Design review of a minibinder against a HicB family antitoxin

The binder covers two neighboring surfaces of a bacterial HicB family antitoxin. One is a helix face that presents a tyrosine and a tryptophan among several glutamates. The other is a patch of strands and loops where small nonpolar side chains lie beside polar and charged ones.

Target sequence: MKNSIDKYTYRIEWSEDDQCHVARCLEFPSLAAHGDTIEEALREIEYVVAESVKWMQEEGEAAPEPLGLKKFKGHLTLRIPPEKHRDLAIRCAEEGISLNRFILSRLAT

Starting minibinder, 84 residues: MYLGEITRDVDGVRITASYDPERDRLVFALRRGDERAIYAIPIEEVDEFLERLYKGASIFDLDLSEEVKEAMAEMAEEVLERIR

Modelled complex:
Amino acid sequence: MKNSIDKYTYRIEWSEDDQCHVARCLEFPSLAAHGDTIEEALREIEYVVAESVKWMQEEGEAAPEPLGLKKFKGHLTLRIPPEKHRDLAIRCAEEGISLNRFILSRLAT
Amino acid sequence: MYLGEITRDVDGVRITASYDPERDRLVFALRRGDERAIYAIPIEEVDEFLERLYKGASIFDLDLSEEVKEAMAEMAEEVLERIR
Repeated sequence: MKNSIDKYTYRIEWSEDDQCHVARCLEFPSLAAHGDTIEEALREIEYVVAESVKWMQEEGEAAPEPLGLKKFKGHLTLRIPPEKHRDLAIRCAEEGISLNRFILSRLAT
Repeated sequence: MYLGEITRDVDGVRITASYDPERDRLVFALRRGDERAIYAIPIEEVDEFLERLYKGASIFDLDLSEEVKEAMAEMAEEVLERIR
């Protein structure tokens, strides 16, 4: 797979414990790489992601779809503890709004 | 093309170690069921990588047993000997 890994979502963070930049790819949560610079860490994670895609192809498995290309319909289901559900219901009643509207107001930042 | 490839099954983890001469890296590929991990280490950094592995550094997402860590260290030495 020569051309698809640049569409995956990469995240680079400084690790104080490891004294280096740690790179990860969201579509491959078990992969990580590091580097002394952000650019080095990016190159290393792209390399291991490319190798992982090649490995999956050799085993007849499909590589993950890039998150940035997925189409979302805006529907989701949350399973939460009953006590938290009650707390949300009370909070919504106090504010006079629906649960959906309450959640949306916390996401709009 | 990878060189010196070695495969071990340890504690439910299939470990493959090899050397990538184009990138001058020791490469570990680990498989545990549906979980996969790949570590590509510049040859000059292999000792540092192994120290981080034993310390449980944050760059390792798999919960690796001590037996797997020991196997990786032994395999690193064996691969490096095969390519000298």

All structures here are predicted, and every outcome comes from a computed assessment of the interface that no experiment has confirmed. Each candidate is built on the baseline, meaning the best design so far, and is compared with it. Replacements always refer to the binder.

The candidate R36->T/D61->F scores below the starting design. Binder R36, on strand 4, forms salt bridges with target E59 and E61, lies against W55 and makes a backbone hydrogen bond to S30. Binder D61, in a loop, pairs with target R24. Neither new side chain can form a salt bridge, but the candidate cannot be placed reliably on the target, and the cost cannot be divided between the replacements.

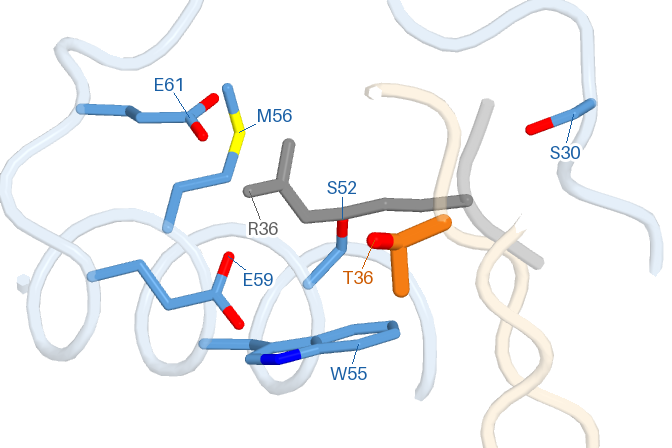
R36->T laid onto the earlier design's pose near target S30, W55, E59 and E61, with the old side chain gray, the new one orange and target residues blue. Dashes in these pictures mark polar contacts in a single prediction; the text goes by what most predictions agree on, which may be fewer bonds.

A40->R/A57->Y is predicted to destabilize the complex. Binder A40 rests against target Y47 from strand 4, while binder A57, in a loop, only grazes target D18. Both become much larger, so crowding is a possible cause, though the predicted arrangement is too uncertain to show it.

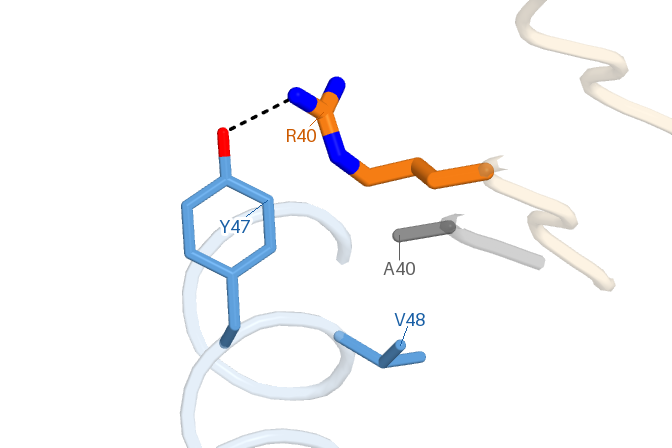
A40->R beside target Y47 and V48.

D61->G scores above the starting design and becomes the baseline. The binder gives up its salt bridge to target R24, and the glycine makes only glancing contact with target R24, P29, S30 and A32. Next to it, binder L62 now settles against target S30. The loop may fit better without the aspartate, which suggests that a salt bridge alone is not reason enough to keep a residue.

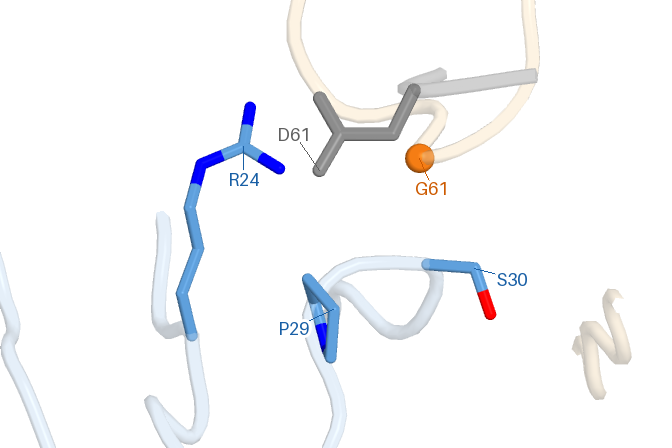
D61->G near target R24, P29 and S30.

With R36->Y, the design scores far below the baseline. The arginine lies against target W55 and M56 while its charged tip reaches target E59 and E61. Tyrosine could offer a flat face to the tryptophan but has no positive charge for the glutamates. No dependable binding geometry emerges, so lost charge pairing is an inferred explanation.

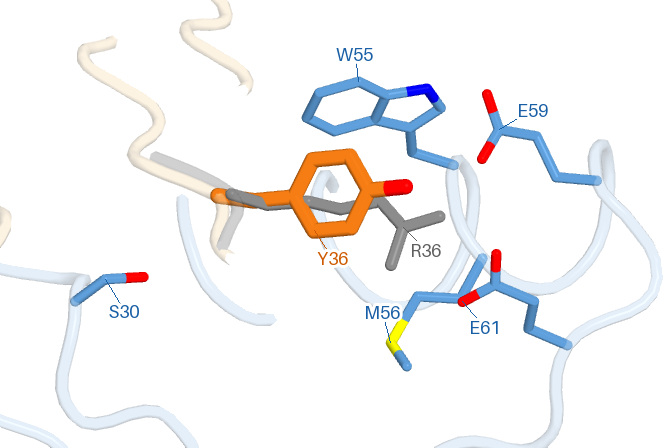
R36->Y laid onto the earlier design's pose, with target W55, M56, E59 and E61.

R36->A/S58->A/L62->Y is predicted to destabilize the complex severely. It removes the arginine that serves target W55, E59 and E61, takes the hydroxyl from a loop serine that hydrogen bonds to target S15 and D18, and enlarges the residue beside target S30. The new contacts are unresolved. The result agrees with the other replacements of binder R36, although all three changes may contribute.

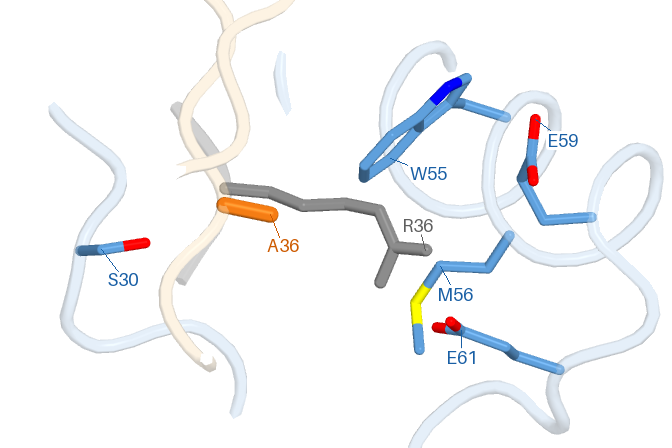
R36->A with target S30, W55, M56, E59 and E61.

R31->E scores below the baseline. From strand 3, binder R31 joins binder R36 in covering target W55 and pairing with target E59 and E61. A glutamate here would face two acids of its own charge. Repulsion is the likely cause, though the candidate has no trustworthy placement in which to check it.

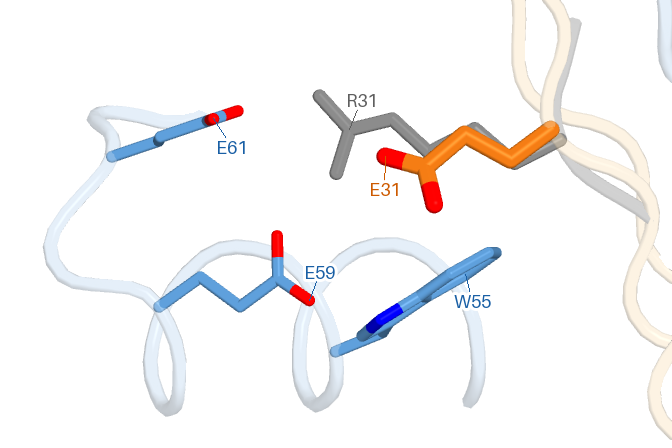
R31->E near target W55, E59 and E61.

The combination A29->R/I38->V/G61->T is predicted to stabilize the complex, and all three replacements are carried forward. On strand 3, binder R29 keeps the alanine's contact with target W55 and adds salt bridges to target E51 and E58. On strand 4, the smaller V38 still meets target V48, S52 and W55, and here touches L31 in place of E51. Binder T61 lies against target S30 and hydrogen bonds to its backbone.

Elsewhere, binder Y2, R52 and I59 gain packing against target E51, H34 and A32, respectively. Binder S58 loses its hydrogen bond to target S15, and binder L62 leaves target S30. The new polar contacts plausibly help, but this comparison cannot credit any single replacement.

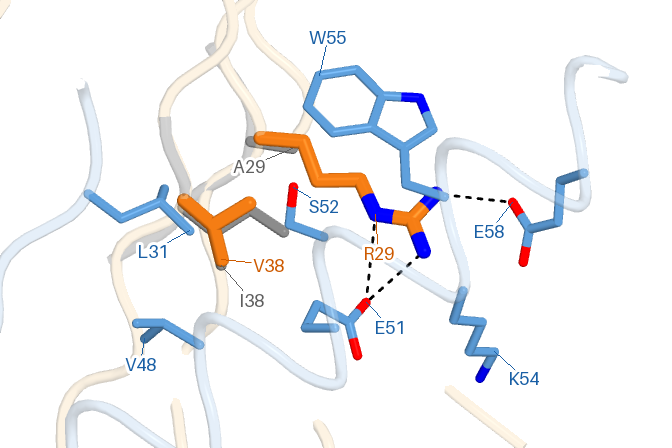
I38->V and A29->R among target L31, V48, E51, S52, W55 and E58.

R23->M/R29->S scores below the new baseline. The methionine, in a binder loop, leans on target Y47 as the arginine does. The serine still touches target W55 but loses the salt bridges to E51 and E58. That makes position 29 the likelier source of the drop, without ruling out position 23.

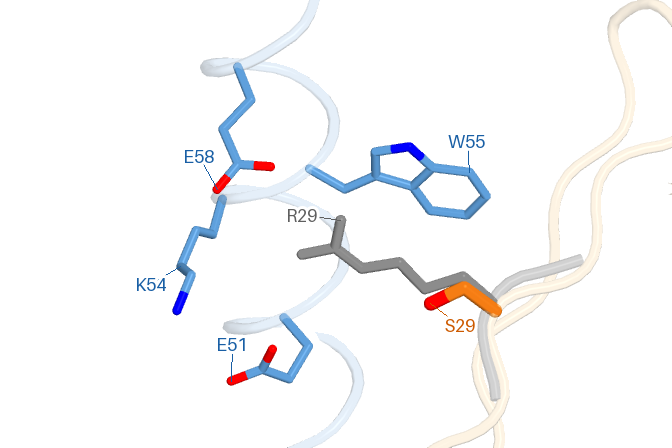
R29->S with target E51, K54, W55 and E58.

For R29->I alone, the prediction is a strongly destabilized complex. Isoleucine is shorter, branched and uncharged, so it cannot reproduce the arginine's pairing with target E51 and E58, and the binder's position becomes uncertain. This isolates the importance of R29 in the baseline and suggests that a nonpolar neighbor for target W55 is a poor substitute.

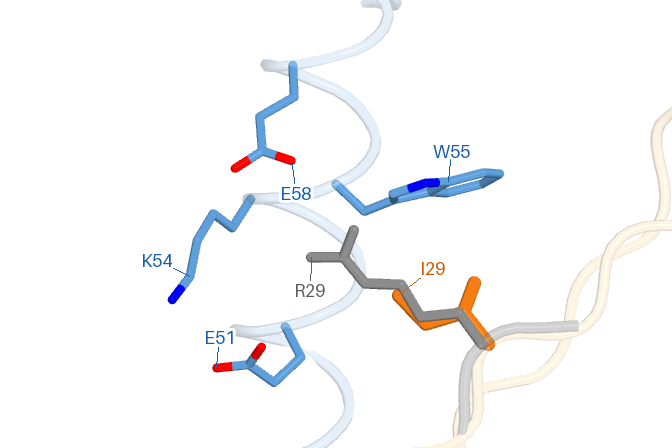
R29->I with target E51, K54, W55 and E58.

E45->D scores above the baseline and is kept. This binder loop residue stays close to the like charge of target E40, even with a shorter side chain. Binder D20 gains packing against target Y47, as does binder P42 against target E44. Meanwhile binder E48 approaches another acid, target D36, and binder R36 loses touch with target M56. A small shift in seating may be responsible, but these mixed changes do not clearly explain the gain.

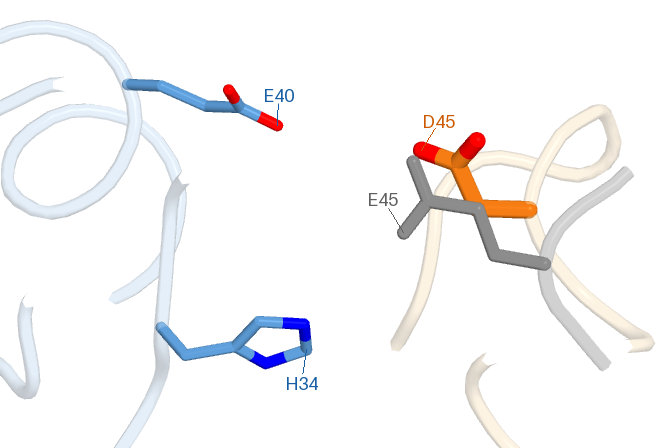
E45->D with target H34 and E40.

T61->K is predicted to destabilize the complex. The lysine lies along target R24 and S30, but it loses the threonine's hydrogen bond to the S30 backbone and brings a positive charge close to that arginine. Either change could outweigh the added packing.

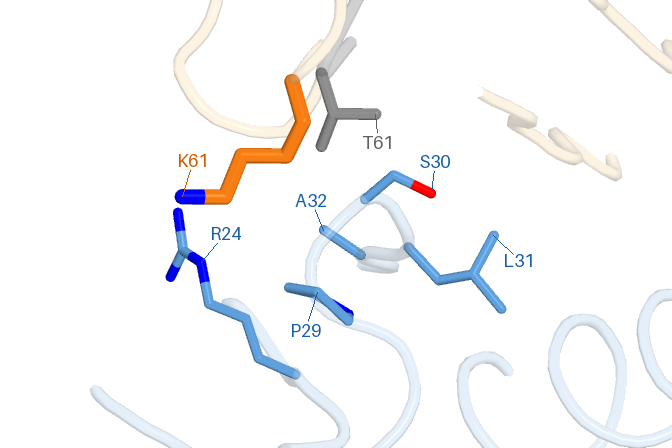
T61->K near target R24, S30 and A32.

Returning to glycine with T61->G also scores below the baseline. The hydrogen bond disappears, leaving only faint contact with target S30. Binder I59 also loses target A32 and A33, and binder R52 loses a hydrogen bond to target H34. Although glycine is favored over aspartate in the starting design, threonine is favored over glycine here, perhaps because it anchors the loop without adding a charge.

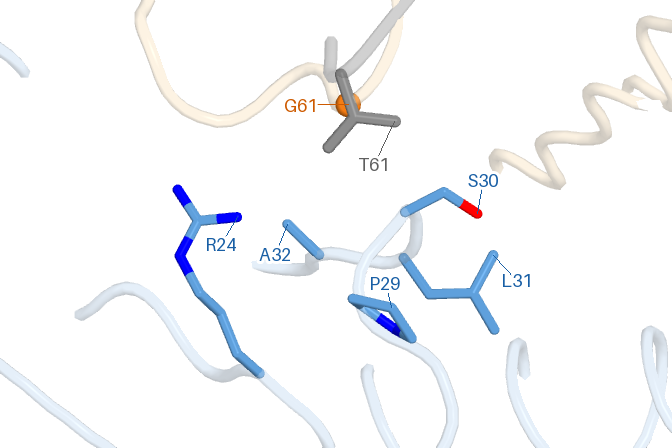
T61->G near target S30, L31 and A32.

I59->Y scores level with the baseline, so isoleucine stays. From its binder loop, the isoleucine covers target V22, A32, A33 and H34. Tyrosine reaches target D18 but gives up A33. Farther away, binder P42 leaves target E44, while binder D45 and E48 move clear of the target's acids. The gains and losses may simply cancel.

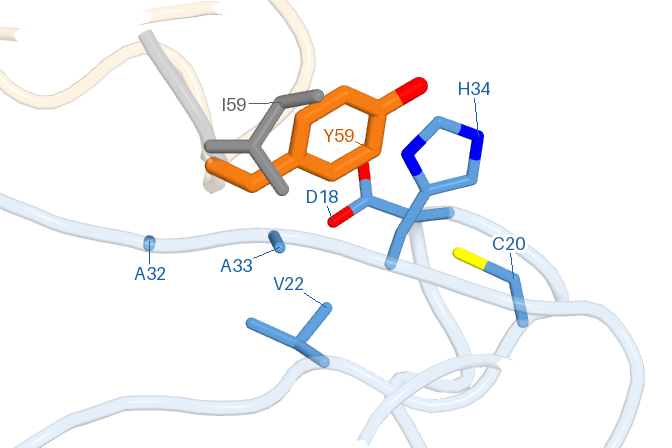
I59->Y with target D18, V22, A32, A33 and H34.

Together, R23->N/I59->F are predicted to stabilize the complex, and both enter the baseline. Binder N23 keeps the contact with target Y47. Binder F59 retains all of the isoleucine's partners and adds target D18 and C20, while binder T61 gains target L31. The candidate comes out ahead despite losing the salt bridge from binder R31 to target E61 and the hydrogen bond from binder R52 to target H34. Fuller coverage of the strand patch is a reasonable explanation, since tyrosine misses target C20 and A33, but the phenylalanine is not tested apart from N23.

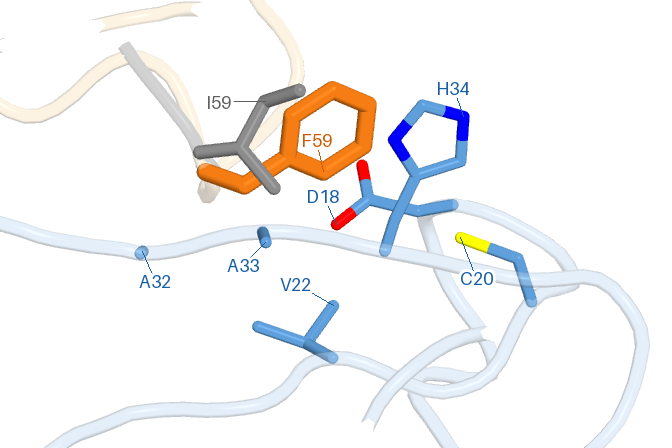
I59->F with target D18, C20, V22, A32, A33 and H34.

A40->S leaves predicted stability essentially unchanged and is not adopted. Serine sits against target Y47 as alanine does. Binder T61 gains contact with target A32, while binder D20 and P42 lose packing against target Y47 and E44, respectively. Either small side chain appears to suit this position.

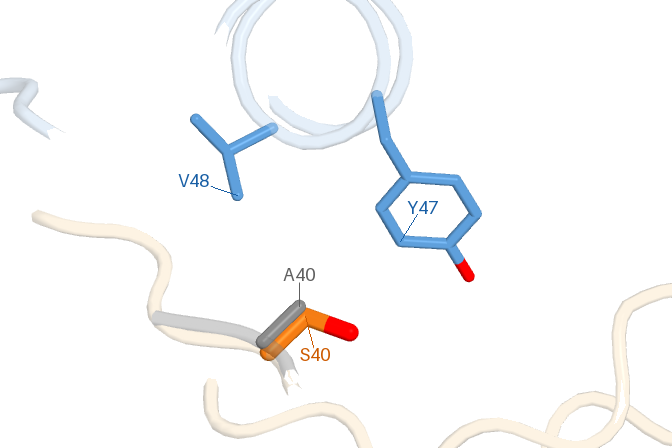
A40->S beside target Y47 and V48.

On its own, A57->Y scores below the baseline. The ring makes fuller contact with target D18 than alanine does, and some contacts return elsewhere. However, binder F59 loses target A33, binder T61 loses target L31, and binder E48 loses a hydrogen bond to target H34. The extra bulk may unseat the rest of the loop.

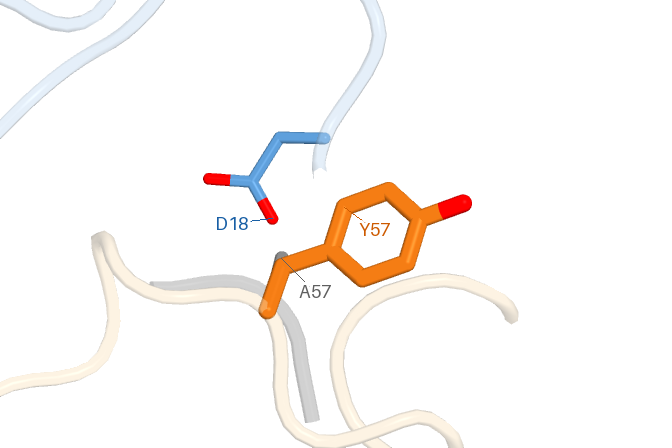
A57->Y beside target D18.

R25->E/E67->D scores about the same as the baseline, and neither replacement is kept. On binder strand 3, position 25 trades a salt bridge with target E44 for a like-charge approach but still rests against target Y47. Binder position 67, on helix 2, has no persistent target contact in either form. The tolerated reversal suggests that pairing with target E44 matters less than pairing with the glutamates around W55.

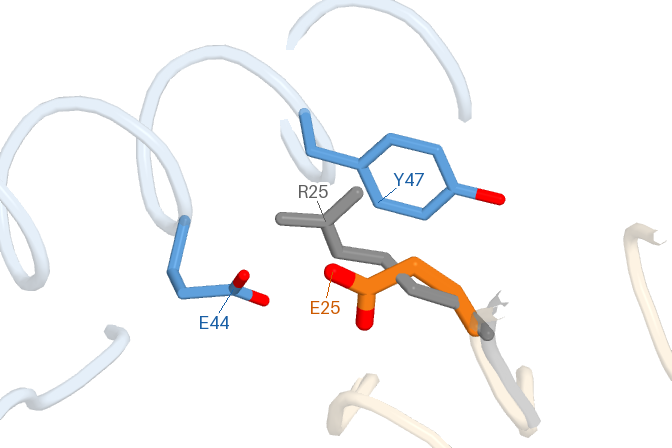
R25->E with target E44 and Y47.

D20->F/R29->F is predicted to destabilize the complex by a wide margin. Binder D20, on strand 2, hydrogen bonds to target Y47, whereas phenylalanine only skims Y47 and E51. Binder F29 lies against target E51 and W55 but cannot form the arginine's salt bridges. Binder Y2 and V27 also lose hold of target E51. A new hydrogen bond from binder N23 to target Y47 apparently does not make up for the disrupted polar network.

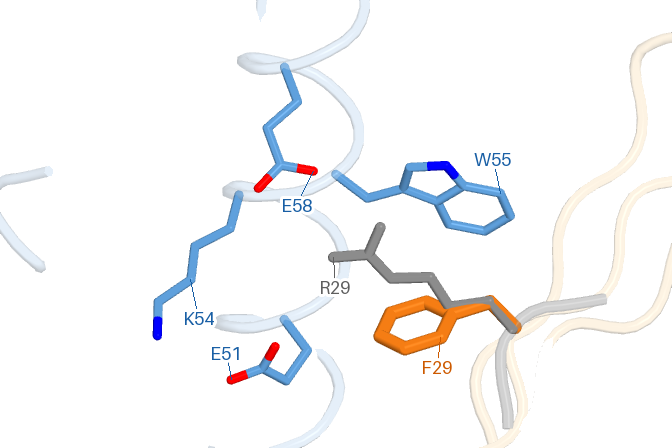
R29->F with target E51, K54, W55 and E58.

The candidate Y2->N/R25->A/R29->M scores far below the baseline. Binder Y2, in a loop, hydrogen bonds to target E51, while the shorter asparagine finds no lasting partner. Binder A25 loses target E44 and hardly reaches Y47. Binder M29 keeps target W55 but not the salt bridges to E51 and E58. With binder V27 and V38 also withdrawing from it, target E51 is largely abandoned. That may explain the drop, though the individual shares are unknown.

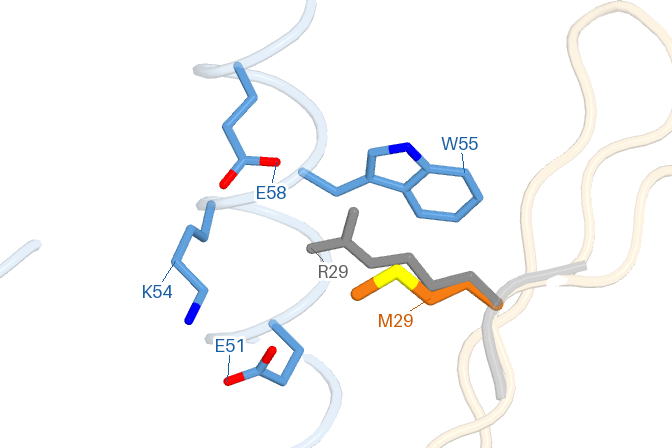
R29->M with target E51, K54, W55 and E58.

The best design overall carries R23->N/A29->R/I38->V/E45->D/I59->F/D61->T. It scores far above the starting design, and its interface is predicted with confidence.

Its sequence: MYLGEITRDVDGVRITASYDPENDRLVFRLRRGDERAVYAIPIEDVDEFLERLYKGASFFTLDLSEEVKEAMAEMAEEVLERIR

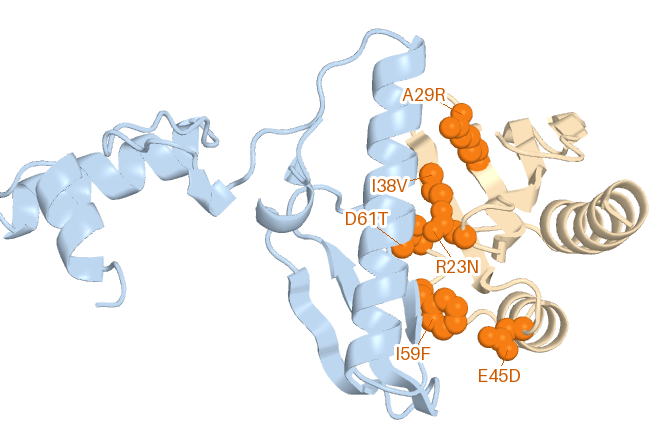
The whole final complex, with the target pale blue, the binder pale orange and side chains that differ from the start as orange spheres.

Against the target helix, the predictions favor arginines at binder positions 29, 31 and 36. Their long side chains can lie against target W55 while their charges meet target E51, E58, E59 and E61. Every candidate that removes one of these arginines scores below its baseline, whether the substitute is small, nonpolar, aromatic or acidic. Beside them, a branched nonpolar residue at binder position 38 covers target V48, S52 and W55. Binder Y2 and D20 supply hydrogen bonds to target E51 and Y47 and look worth keeping, though each is replaced only alongside R29.

On the target's strands and loops, the predictions favor a large nonpolar residue at binder position 59, phenylalanine in the best design, and threonine at 61 to hydrogen bond to the backbone of target S30. They disfavor both aspartate and lysine at 61, and a bulky ring at 57. There is more freedom around target Y47, where binder position 40 accepts alanine or serine and position 25 tolerates a charge reversal. Aspartate is preferred to glutamate at binder position 45, for reasons the contacts leave open. The change the predictions most consistently argue against is removing positive charge from around target W55.